# Recognition of a Single-Stranded DNA-Binding Protein by an Antibody Fv

The surface covered by this antibody consisted mostly of β-strands, together with a short loop joining two of them. It offered aromatic and aliphatic side chains, several positive charges and exposed backbone groups. It belonged to the target, a single-stranded DNA-binding protein from Actinomycetes.

Target sequence: MDRNEVLLVGRLSAAVEDRRLPSGDIMTKWRLLVRRRKHGRVGSHTDSIPCVTFDPEAAELVRNLKPRDAMEITGAFRCRVYGPTGAKIWCYQVEVSTVRPLEAELLPQAESLAEPDPPESLWPRPVAYLADAS

Starting Fv sequence: VH: QVQLVQSGAEVKKPGASVKVSCKASGYTSTDYVTNWMRQAPGQGLEWMGWINSTTLKTTYADKFQGRVTFTLDTSISTAYMELSRLRSDDTAVYYCARTEEDPFGGISEKWGQGTLVTVSS VL: DVVMTQSPLSLPVTLGQPASISCRSSQSLLDEYGNNELHWYLQKPGQSPQLLIYLADMLAWGVPDRFSGSGSGTDFTLKISRVEAEDVGVYYCMQSNEDPNTFGQGTKLEIK

This is the structural model for those sequences.
């Protein structure tokens, strides 16, 4: 039996986007900022992870958060592929099933968490790795 | 913010070549696909081929095979399409389009403004 | 080559009313990952085409949600729930499952 489970704790990057689907369902999207330690370097790096939910309860919880508010999410890793063989574009996101807001007093001091904004950047380079790109 | 700006209109004689440039600005990605299309006056869209920025692999539609070349100059964020041995039925507006992952895990695709190439004797 | 057939080719619509455009391919557009490699574009008068819908039913970023796509395999539909003046132009379906990629003939939407 296949298994696909994601658990992340991080912070809301910016605005939450809603879109109505043809089915009548609401698709809610955001980015989750997740801090990690850089290998061989002092300090931290922030991953900006695209999230989507179709669950109304999860959507309501994230919609009530402000930028940089903390949350725990559970979900599944999803992949879509666009284009012909030889020119595929791979798109990844976490499909979120649960959102649990976390209390503000659990937040680290602001200086390290105020740094990262989600970059619009080239993620992986096939030849030269941009491992530090958020 | 992001945009593709193509080179200006060109008038050519049959048998000549044309090289259309497509300069990207506002982008930071290195993993994308550039497609080239054309549209003859009053006609629909026609796909010419693609070039993959990561692998540099190209594919050309059969009717252009042997006459068209796609290249990239990543140092100036510019894609090129060169079409040789021009004929009058090559008169068209030529488009570049750049496709990549968007910030929400979907697809972003932008088109240049188009380049009119007129081939007349 | 995969032949893409659109209908209707001309679509006059009253403002505020729904519109529907059909696209049929000569072979299945399902790729090896189960995605329908069928996309919809709008070319407004005097402008470059813009992507509306990719992979049959995914709305491109920034496109209004009154646009929707559906279908699988060989039959696909683009719908506009309420037509606005800015929706005028030529709509194309395009397949990217097989080289050469191919476009439908276009459907000209205009306000009557």
């Amino acid at each position: 039996m296949d298994r696909n489970e994601v658990l992340l704790v991080g912070r809301l990057s910016a605005a939450v986007e809603d879109r109505r689907l043809p089915s009548g369902d609401i698709m809610t999207k955001w980015r989750l900022l997740v801090r990690r330690r850089k290998h061989g370097r002092v300090g931290s790096h922030t991953d900006s992870i695209p999230c989507v939910t179709f669950d109304p309860e999860a959507a309501e919880l994230v919609r009530n958060l402000k930028p940089r508010d903390a949350m725990e999410i559970t979900g599944a890793f999803r992949c879509r592929v666009y284009g012909p063989t030889g020119a595929k574009i791979w798109c990844y996101q976490v499909e979120v099933s649960t959102v649990r807001p976390l209390e503000a007093e659990l937040l680290p001091q602001a200086e390290s968490l105020a740094e990262p904004d989600p970059p619009e950047s080239l993620w992986p380079r096939p030849v030269a790795y941009l491992a530090d790109a958020s | 913010q992001v945009q593709l700006v193509q080179s200006g209109a060109e008038v050519k004689k049959p048998g000549a070549s044309v090289k259309v440039s497509c300069k990207a600005s506002g982008y930071t990605s290195t993993d994308y696909v550039t497609n080239w299309m054309r549209q003859a006056p009053g006609q629909g869209l026609e796909w010419m081929g693609w070039i993959n920025s990561t692998t540099l692999k190209t594919t050309y539609a059969d009717k252009f095979q042997g006459r068209v070349t796609f290249t990239l100059d990543t140092s100036i964020s510019t894609a090129y399409m060169e079409l040789s041995r021009l004929r009058s039925d090559d008169t068209a507006v030529y488009y570049c389009a750049r496709t990549e992952e968007d910030p929400f895990g979907g697809i972003s695709e932008k088109w240049g403004q188009g380049t009119l190439v007129t081939v007349s004797s | 080559d995969v032949v893409m057939t659109q209908s209707p080719l001309s679509l006059p619509v009253t403002l505020g009313q729904p519109a529907s455009i059909s696209c049929r391919s000569s072979q299945s557009l399902l790729d090896e990952y189960g995605n329908n490699e069928l996309h919809w574009y709008l070319q407004k008068p005097g402008q470059s085409p813009q992507l509306l819908i990719y992979l049959a039913d995914m709305l491109a970023w920034g496109v209004p949600d009154r646009f929707s796509g559906s279908g699988s395999g060989t039959d696909f539909t683009l719908k506009i729930s309420r037509v606005e003046a800015e929706d005028v132009g030529v709509y194309y379906c395009m397949q990217s499952n097989e080289d050469p990629n191919t476009f439908g003939q276009g459907t000209k939407l205009e306000i009557k």

All structures were computer models, and effects on binding were predicted from them rather than measured. Antibody residues are marked HC (heavy chain) or LC (light chain), and unmarked residues are the target's. Numbering runs sequentially along each chain. Each mutant was built on, and compared with, the current lead, meaning the best design up to that point.

## The light chain beside the Gly83–Lys88 loop

The first mutant combined LC E37T and LC S96L. LC Glu37, in CDR-L1, lay against Tyr82 and Gly83, hydrogen-bonded to the Gly83 backbone and formed a salt bridge with Lys88. LC Ser96, in CDR-L3, only grazed Gly83 and Pro84.

Our calculations indicated that the pair disfavored complex formation, and the starting design remained the lead. The mutant could not be placed reliably on the target. Lost polar contacts or crowding of the loop might have been responsible, but the two substitutions could not be judged separately.

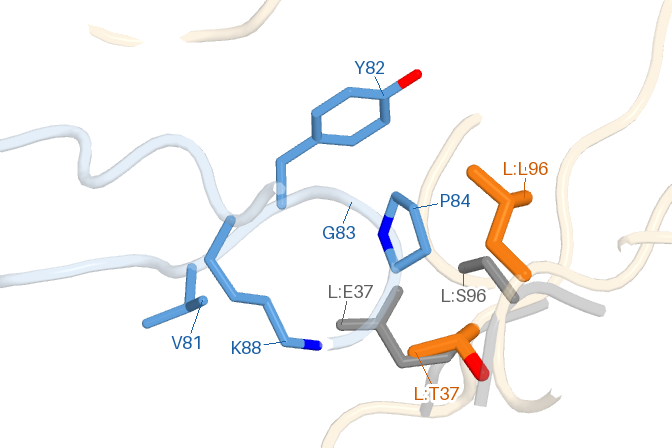
LC E37T and LC S96L are shown near Tyr82, Gly83, Pro84 and Lys88, with old side chains in gray, new ones in orange and target residues in blue. The close-ups each come from a single predicted structure, whose polar contacts are dashed; the discussion ignores those that don't recur across predictions.

## Small residues in CDR-H1, CDR-L3 and CDR-H3

HC S29P replaced a CDR-H1 serine that had no persistent contact with the target. This variant was predicted to engage the target about as strongly as the current lead did, and it was not retained. The binding pose shifted, but proline also found no steady partner, which suggested that the position contributed little to recognition.

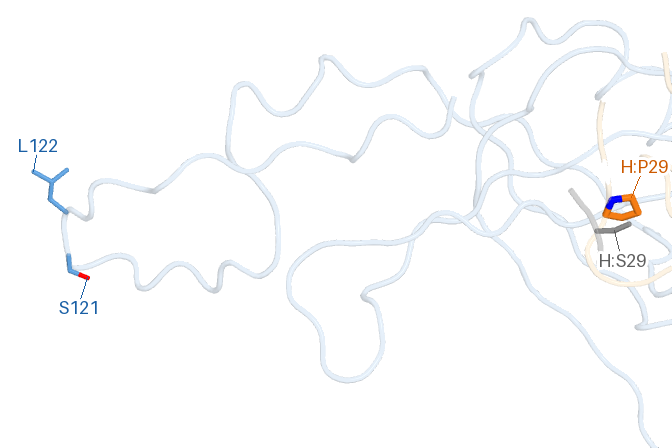
HC S29P is shown with target residues Ser121 and Leu122.

LC S96V altered, on its own, the serine that brushed Gly83 and Pro84. Owing to this substitution, the modelled complex weakened greatly, and the serine was kept. No well-defined binding mode emerged. Both valine and the earlier leucine are larger and less polar than serine, so the space beside the loop may have suited only a small or polar group.

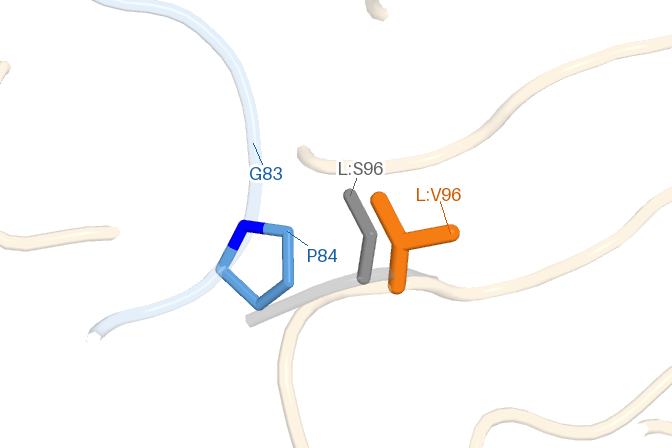
LC S96V is shown beside Gly83 and Pro84 of the target.

HC G106R introduced a long, cationic side chain into CDR-H3, where glycine had made only glancing contact with Cys91. Carrying it, the antibody was severely impaired in predicted binding relative to the current lead, and the mutant was set aside. Its position on the target was uncertain. Arginine may have been too bulky, been repelled by nearby Arg19 and Lys29, or disturbed a backbone shape that depended on glycine.

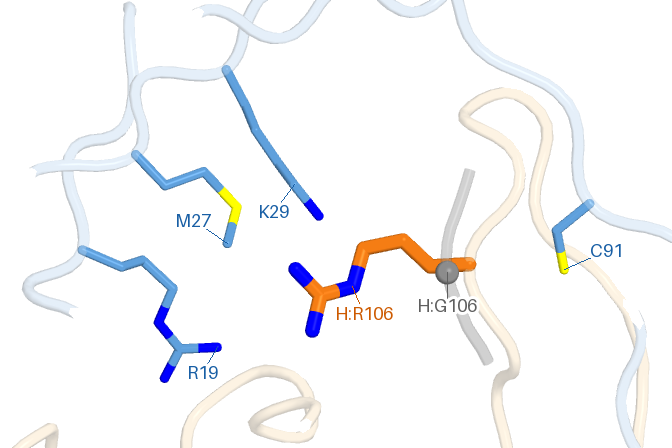
HC G106R is laid onto the earlier design's pose, with Arg19, Met27, Lys29 and Cys91 of the target.

HC S29D placed a negative charge at the CDR-H1 serine that lacked a steady partner. Swapped into the current lead, it did not appreciably alter computed binding and was not carried forward. The pose moved again, and aspartate formed no lasting contact. Similar results with side chains as different as proline and aspartate pointed to a tolerant position.

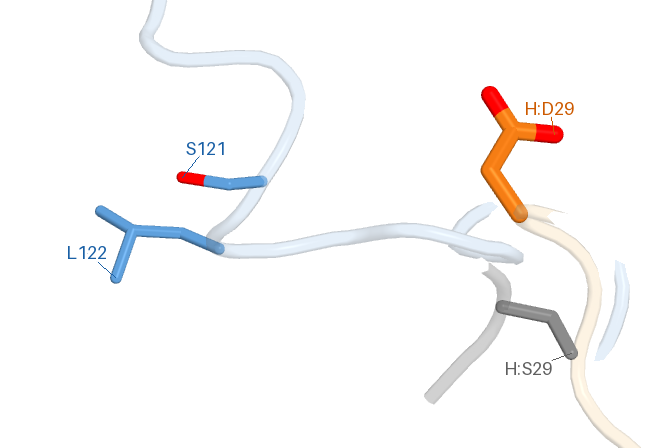
HC S29D is shown with target residues Ser121 and Leu122.

## Around Tyr82 and Arg80

LC E37Q exchanged a carboxylate for an amide at the residue that touched Tyr82, bonded to the Gly83 backbone and paired with Lys88. Our calculations indicated that the substitution favored complex formation, and this mutant became the current lead.

In a shifted pose, LC Gln37 gave up the salt bridge but hydrogen-bonded to the backbones of both Val81 and Gly83. LC Asn35 lost its own bond to Val81, while LC Asp65 came to rest against Arg20. Glutamine has the reach of glutamate but can donate hydrogen bonds as well as accept them, which probably made it a better match for exposed backbone.

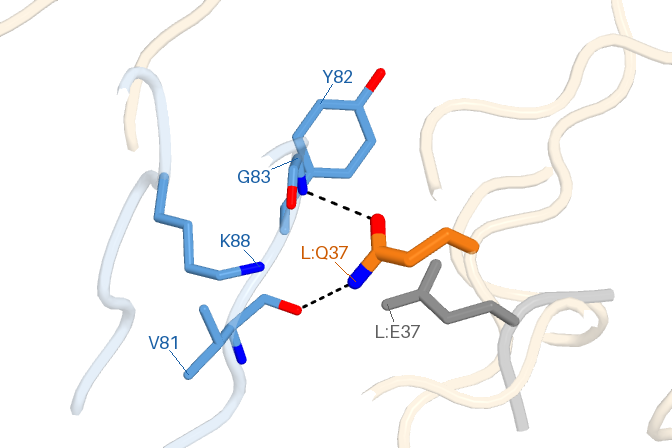
LC E37Q is shown with Val81, Tyr82, Gly83 and Lys88 of the target.

The next mutant paired HC T99Y with LC N101L. HC Thr99, in CDR-H3, sat against Tyr82 and Ile89, whereas LC Asn101, in CDR-L3, scarcely reached Pro84. The variant was predicted to engage the target more strongly than the current lead did, and both substitutions were carried forward.

HC Tyr99 preserved the contacts with Tyr82 and Ile89 and added a hydrogen bond to the Ala87 backbone. LC Leu101 settled against Pro84, and HC Glu109 gained a hydrogen bond to Tyr82. The new side chains plausibly enclosed the loop more fully, although neither could be credited alone.

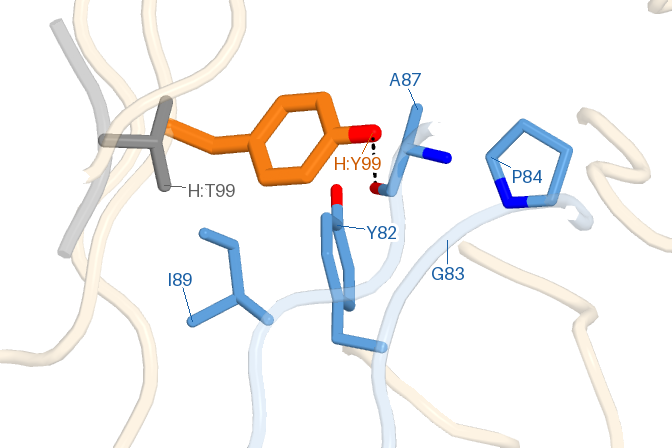
HC T99Y is shown with Tyr82, Gly83, Pro84, Ala87 and Ile89 of the target.

LC M58E replaced a CDR-L2 methionine that leaned on Arg80. With this substitution, the modelled complex stayed about as stable as before, and the lead kept its methionine. Glutamate maintained the contact and added a salt bridge to Arg80. The cost of stripping water from both charges may have cancelled their attraction, as often happens at protein surfaces.

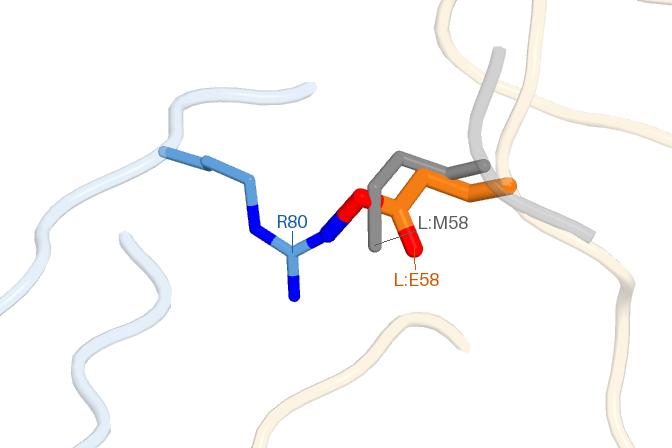
LC M58E is shown beside target residue Arg80.

LC H39F changed a CDR-L1 histidine that rested against Tyr82. Carrying phenylalanine there, the antibody was greatly impaired in predicted binding, so the current lead stood.

The new ring made no steady contact with the target, and the pose shifted. HC Phe104 gained contact with Ala15, but HC Asn52 and HC Tyr99 lost their bonds to the Gly86 and Ala87 backbones, and HC Glu101 no longer lay against Cys91. Histidine's smaller, polar ring probably helped seat the antibody around Tyr82 in a way that phenylalanine could not.

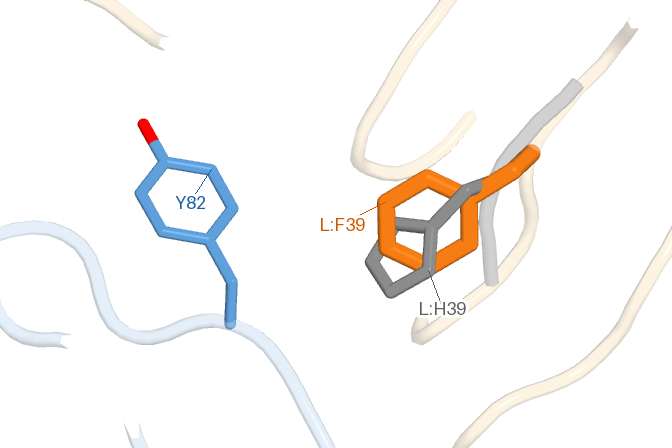
LC H39F is shown with target residue Tyr82.

LC Q37L and LC L55I were introduced together. LC Gln37 bonded to the Val81 and Gly83 backbones and touched Tyr82, while LC Leu55, in CDR-L2, covered Arg80, Val81 and Tyr82. Swapped into the current lead, the pair sharply impaired computed binding and was dropped.

The models gave no dependable arrangement of the complex. A leucine side chain cannot supply glutamine's hydrogen bonds, and β-branched isoleucine may have fitted the strand poorly, but the share of each remained unknown.

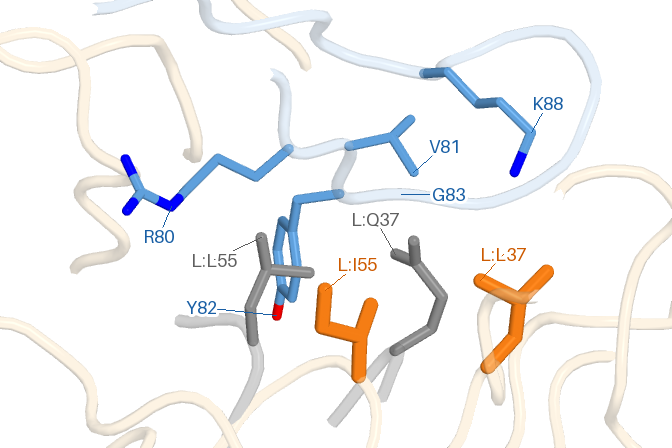
LC Q37L and LC L55I are shown with Arg80, Val81, Tyr82, Gly83 and Lys88 of the target.

## CDR-L2 and the Arg19 strand

LC W61D replaced a CDR-L2 tryptophan that lay against Glu17. Owing to this substitution, the modelled complex strengthened, and the mutant became the current lead.

The aspartate itself only skimmed Arg19, but the LC Val63 backbone regained a hydrogen bond to that residue which had been present in the starting design. Removing the bulky indole may have let this segment settle, and a negative charge near arginine may also have helped.

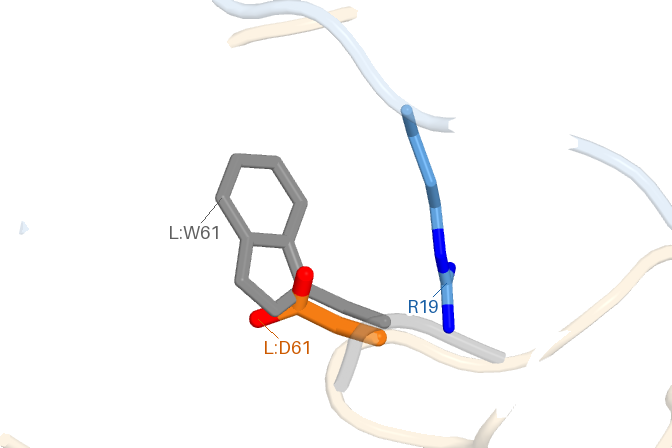
LC W61D is shown near target residue Arg19, with the old binder laid onto the new pose.

## The heavy chain along Ala87–Gln93

HC E101S shortened a CDR-H3 glutamate that contacted Cys91 and hydrogen-bonded to the Tyr92 backbone. Our calculations indicated that it was roughly neutral toward complex formation, and it was not adopted. Serine lost the hydrogen bond and made only faint contact with Ile89, Trp90 and Cys91. The contacts did not explain why that loss cost so little.

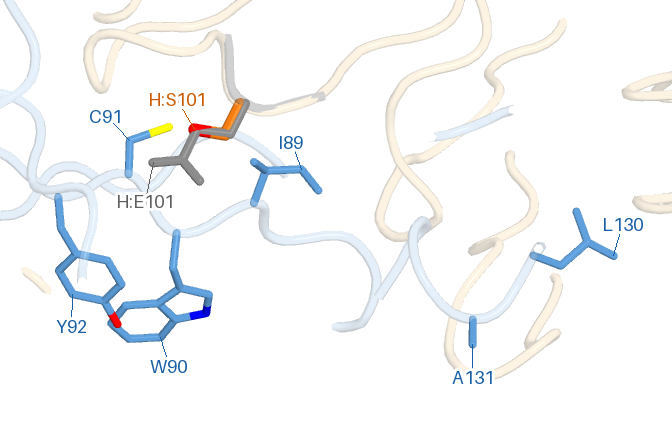
HC E101S is shown with target residues including Ile89, Trp90, Cys91 and Tyr92.

HC V33Y was combined with HC Y99R. HC Val33, in CDR-H1, touched Ala87 and Ile89, while HC Tyr99 lay against Tyr82 and Ile89 and bonded to the Ala87 backbone. This variant was predicted to engage the target far less strongly than the current lead did, and it was discarded.

In an altered pose, HC Tyr33 kept the valine's partners. HC Arg99 touched and hydrogen-bonded to Tyr82 but no longer held Ala87 or Ile89. HC Trp50 and HC Asn52 lost their interactions with Gly86, and HC Glu109 lost its bond to Tyr82. Added bulk, added charge or both may have displaced the loop from the heavy chain.

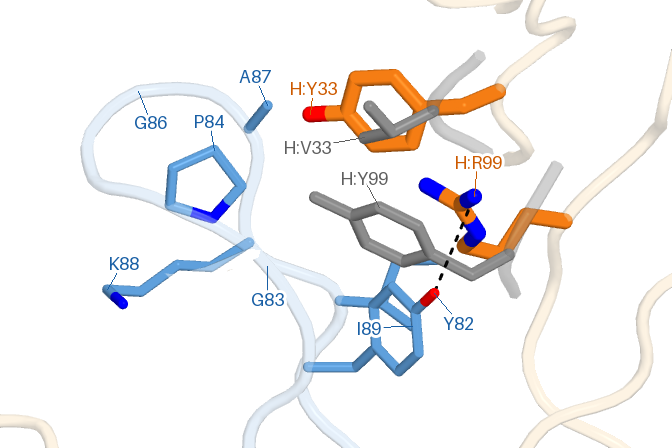
HC Y99R and HC V33Y are shown with target residues including Tyr82, Gly86, Ala87 and Ile89.

HC G105V added a branched side chain to a CDR-H3 glycine in light contact with Pro50, Cys91, Tyr92 and Gln93. Carrying it, the antibody was markedly impaired in predicted binding relative to the current lead, and glycine was retained.

Valine found no stable partner, and the pose changed. HC Glu101 lost its bond to Tyr92, while HC Phe104 lost both its contact with Trp30 and its backbone hydrogen bond to Gln93. Glycine probably permitted the close approach or backbone turn that positioned these neighbors.

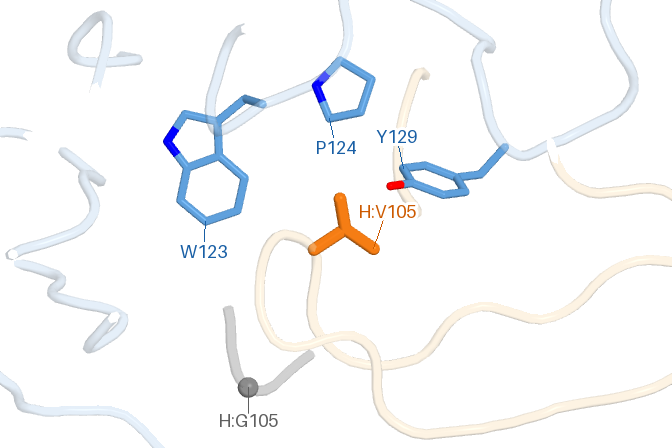
HC G105V is shown with Trp123, Pro124 and Tyr129 of the target, with the old binder laid onto the new pose.

## The interface as a whole

The best design carried LC E37Q, HC T99Y, LC N101L and LC W61D. Its predicted binding was far better than that of the starting design, and its interface was modelled with confidence.

Final Fv sequence: VH: QVQLVQSGAEVKKPGASVKVSCKASGYTSTDYVTNWMRQAPGQGLEWMGWINSTTLKTTYADKFQGRVTFTLDTSISTAYMELSRLRSDDTAVYYCARYEEDPFGGISEKWGQGTLVTVSS VL: DVVMTQSPLSLPVTLGQPASISCRSSQSLLDEYGNNQLHWYLQKPGQSPQLLIYLADMLADGVPDRFSGSGSGTDFTLKISRVEAEDVGVYYCMQSNEDPLTFGQGTKLEIK

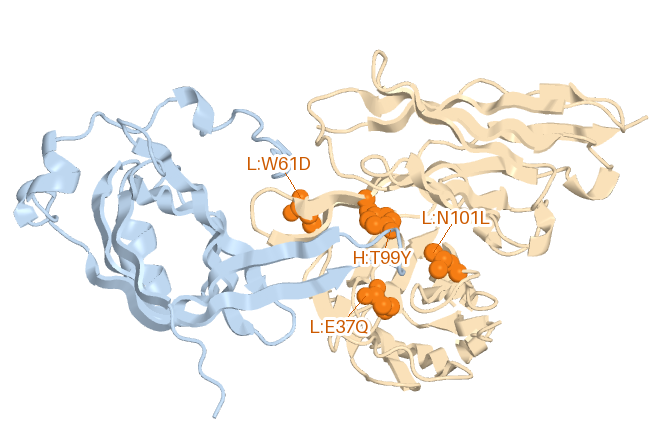
The final complex is shown with the target in pale blue, the antibody in pale orange and the side chains that differ from the start as orange spheres.

The predictions favored a binder that surrounded Tyr82 and hydrogen-bonded to the adjoining backbone. This meant an amide at LC 37, histidine at LC 39 and, as a pair, tyrosine at HC 99 with leucine at LC 101. HC Val33, HC Trp50, HC Ile107 and LC Leu55 supplied nonpolar contacts around them, and LC Asp31 paired with Lys88. Near Arg19, where the antibody bonded through its backbone, a small acidic residue at LC 61 was preferred to tryptophan.

The predictions also favored keeping serine at LC 96 and glycine at HC 105 and HC 106, where sparse contact did not mean room for a larger side chain. The substitutions tried at HC 29, HC 101 and LC 58 made little difference. The changes to avoid were bulk at the three small residues, phenylalanine at LC 39, and the combinations of LC Q37L with LC L55I and of HC V33Y with HC Y99R.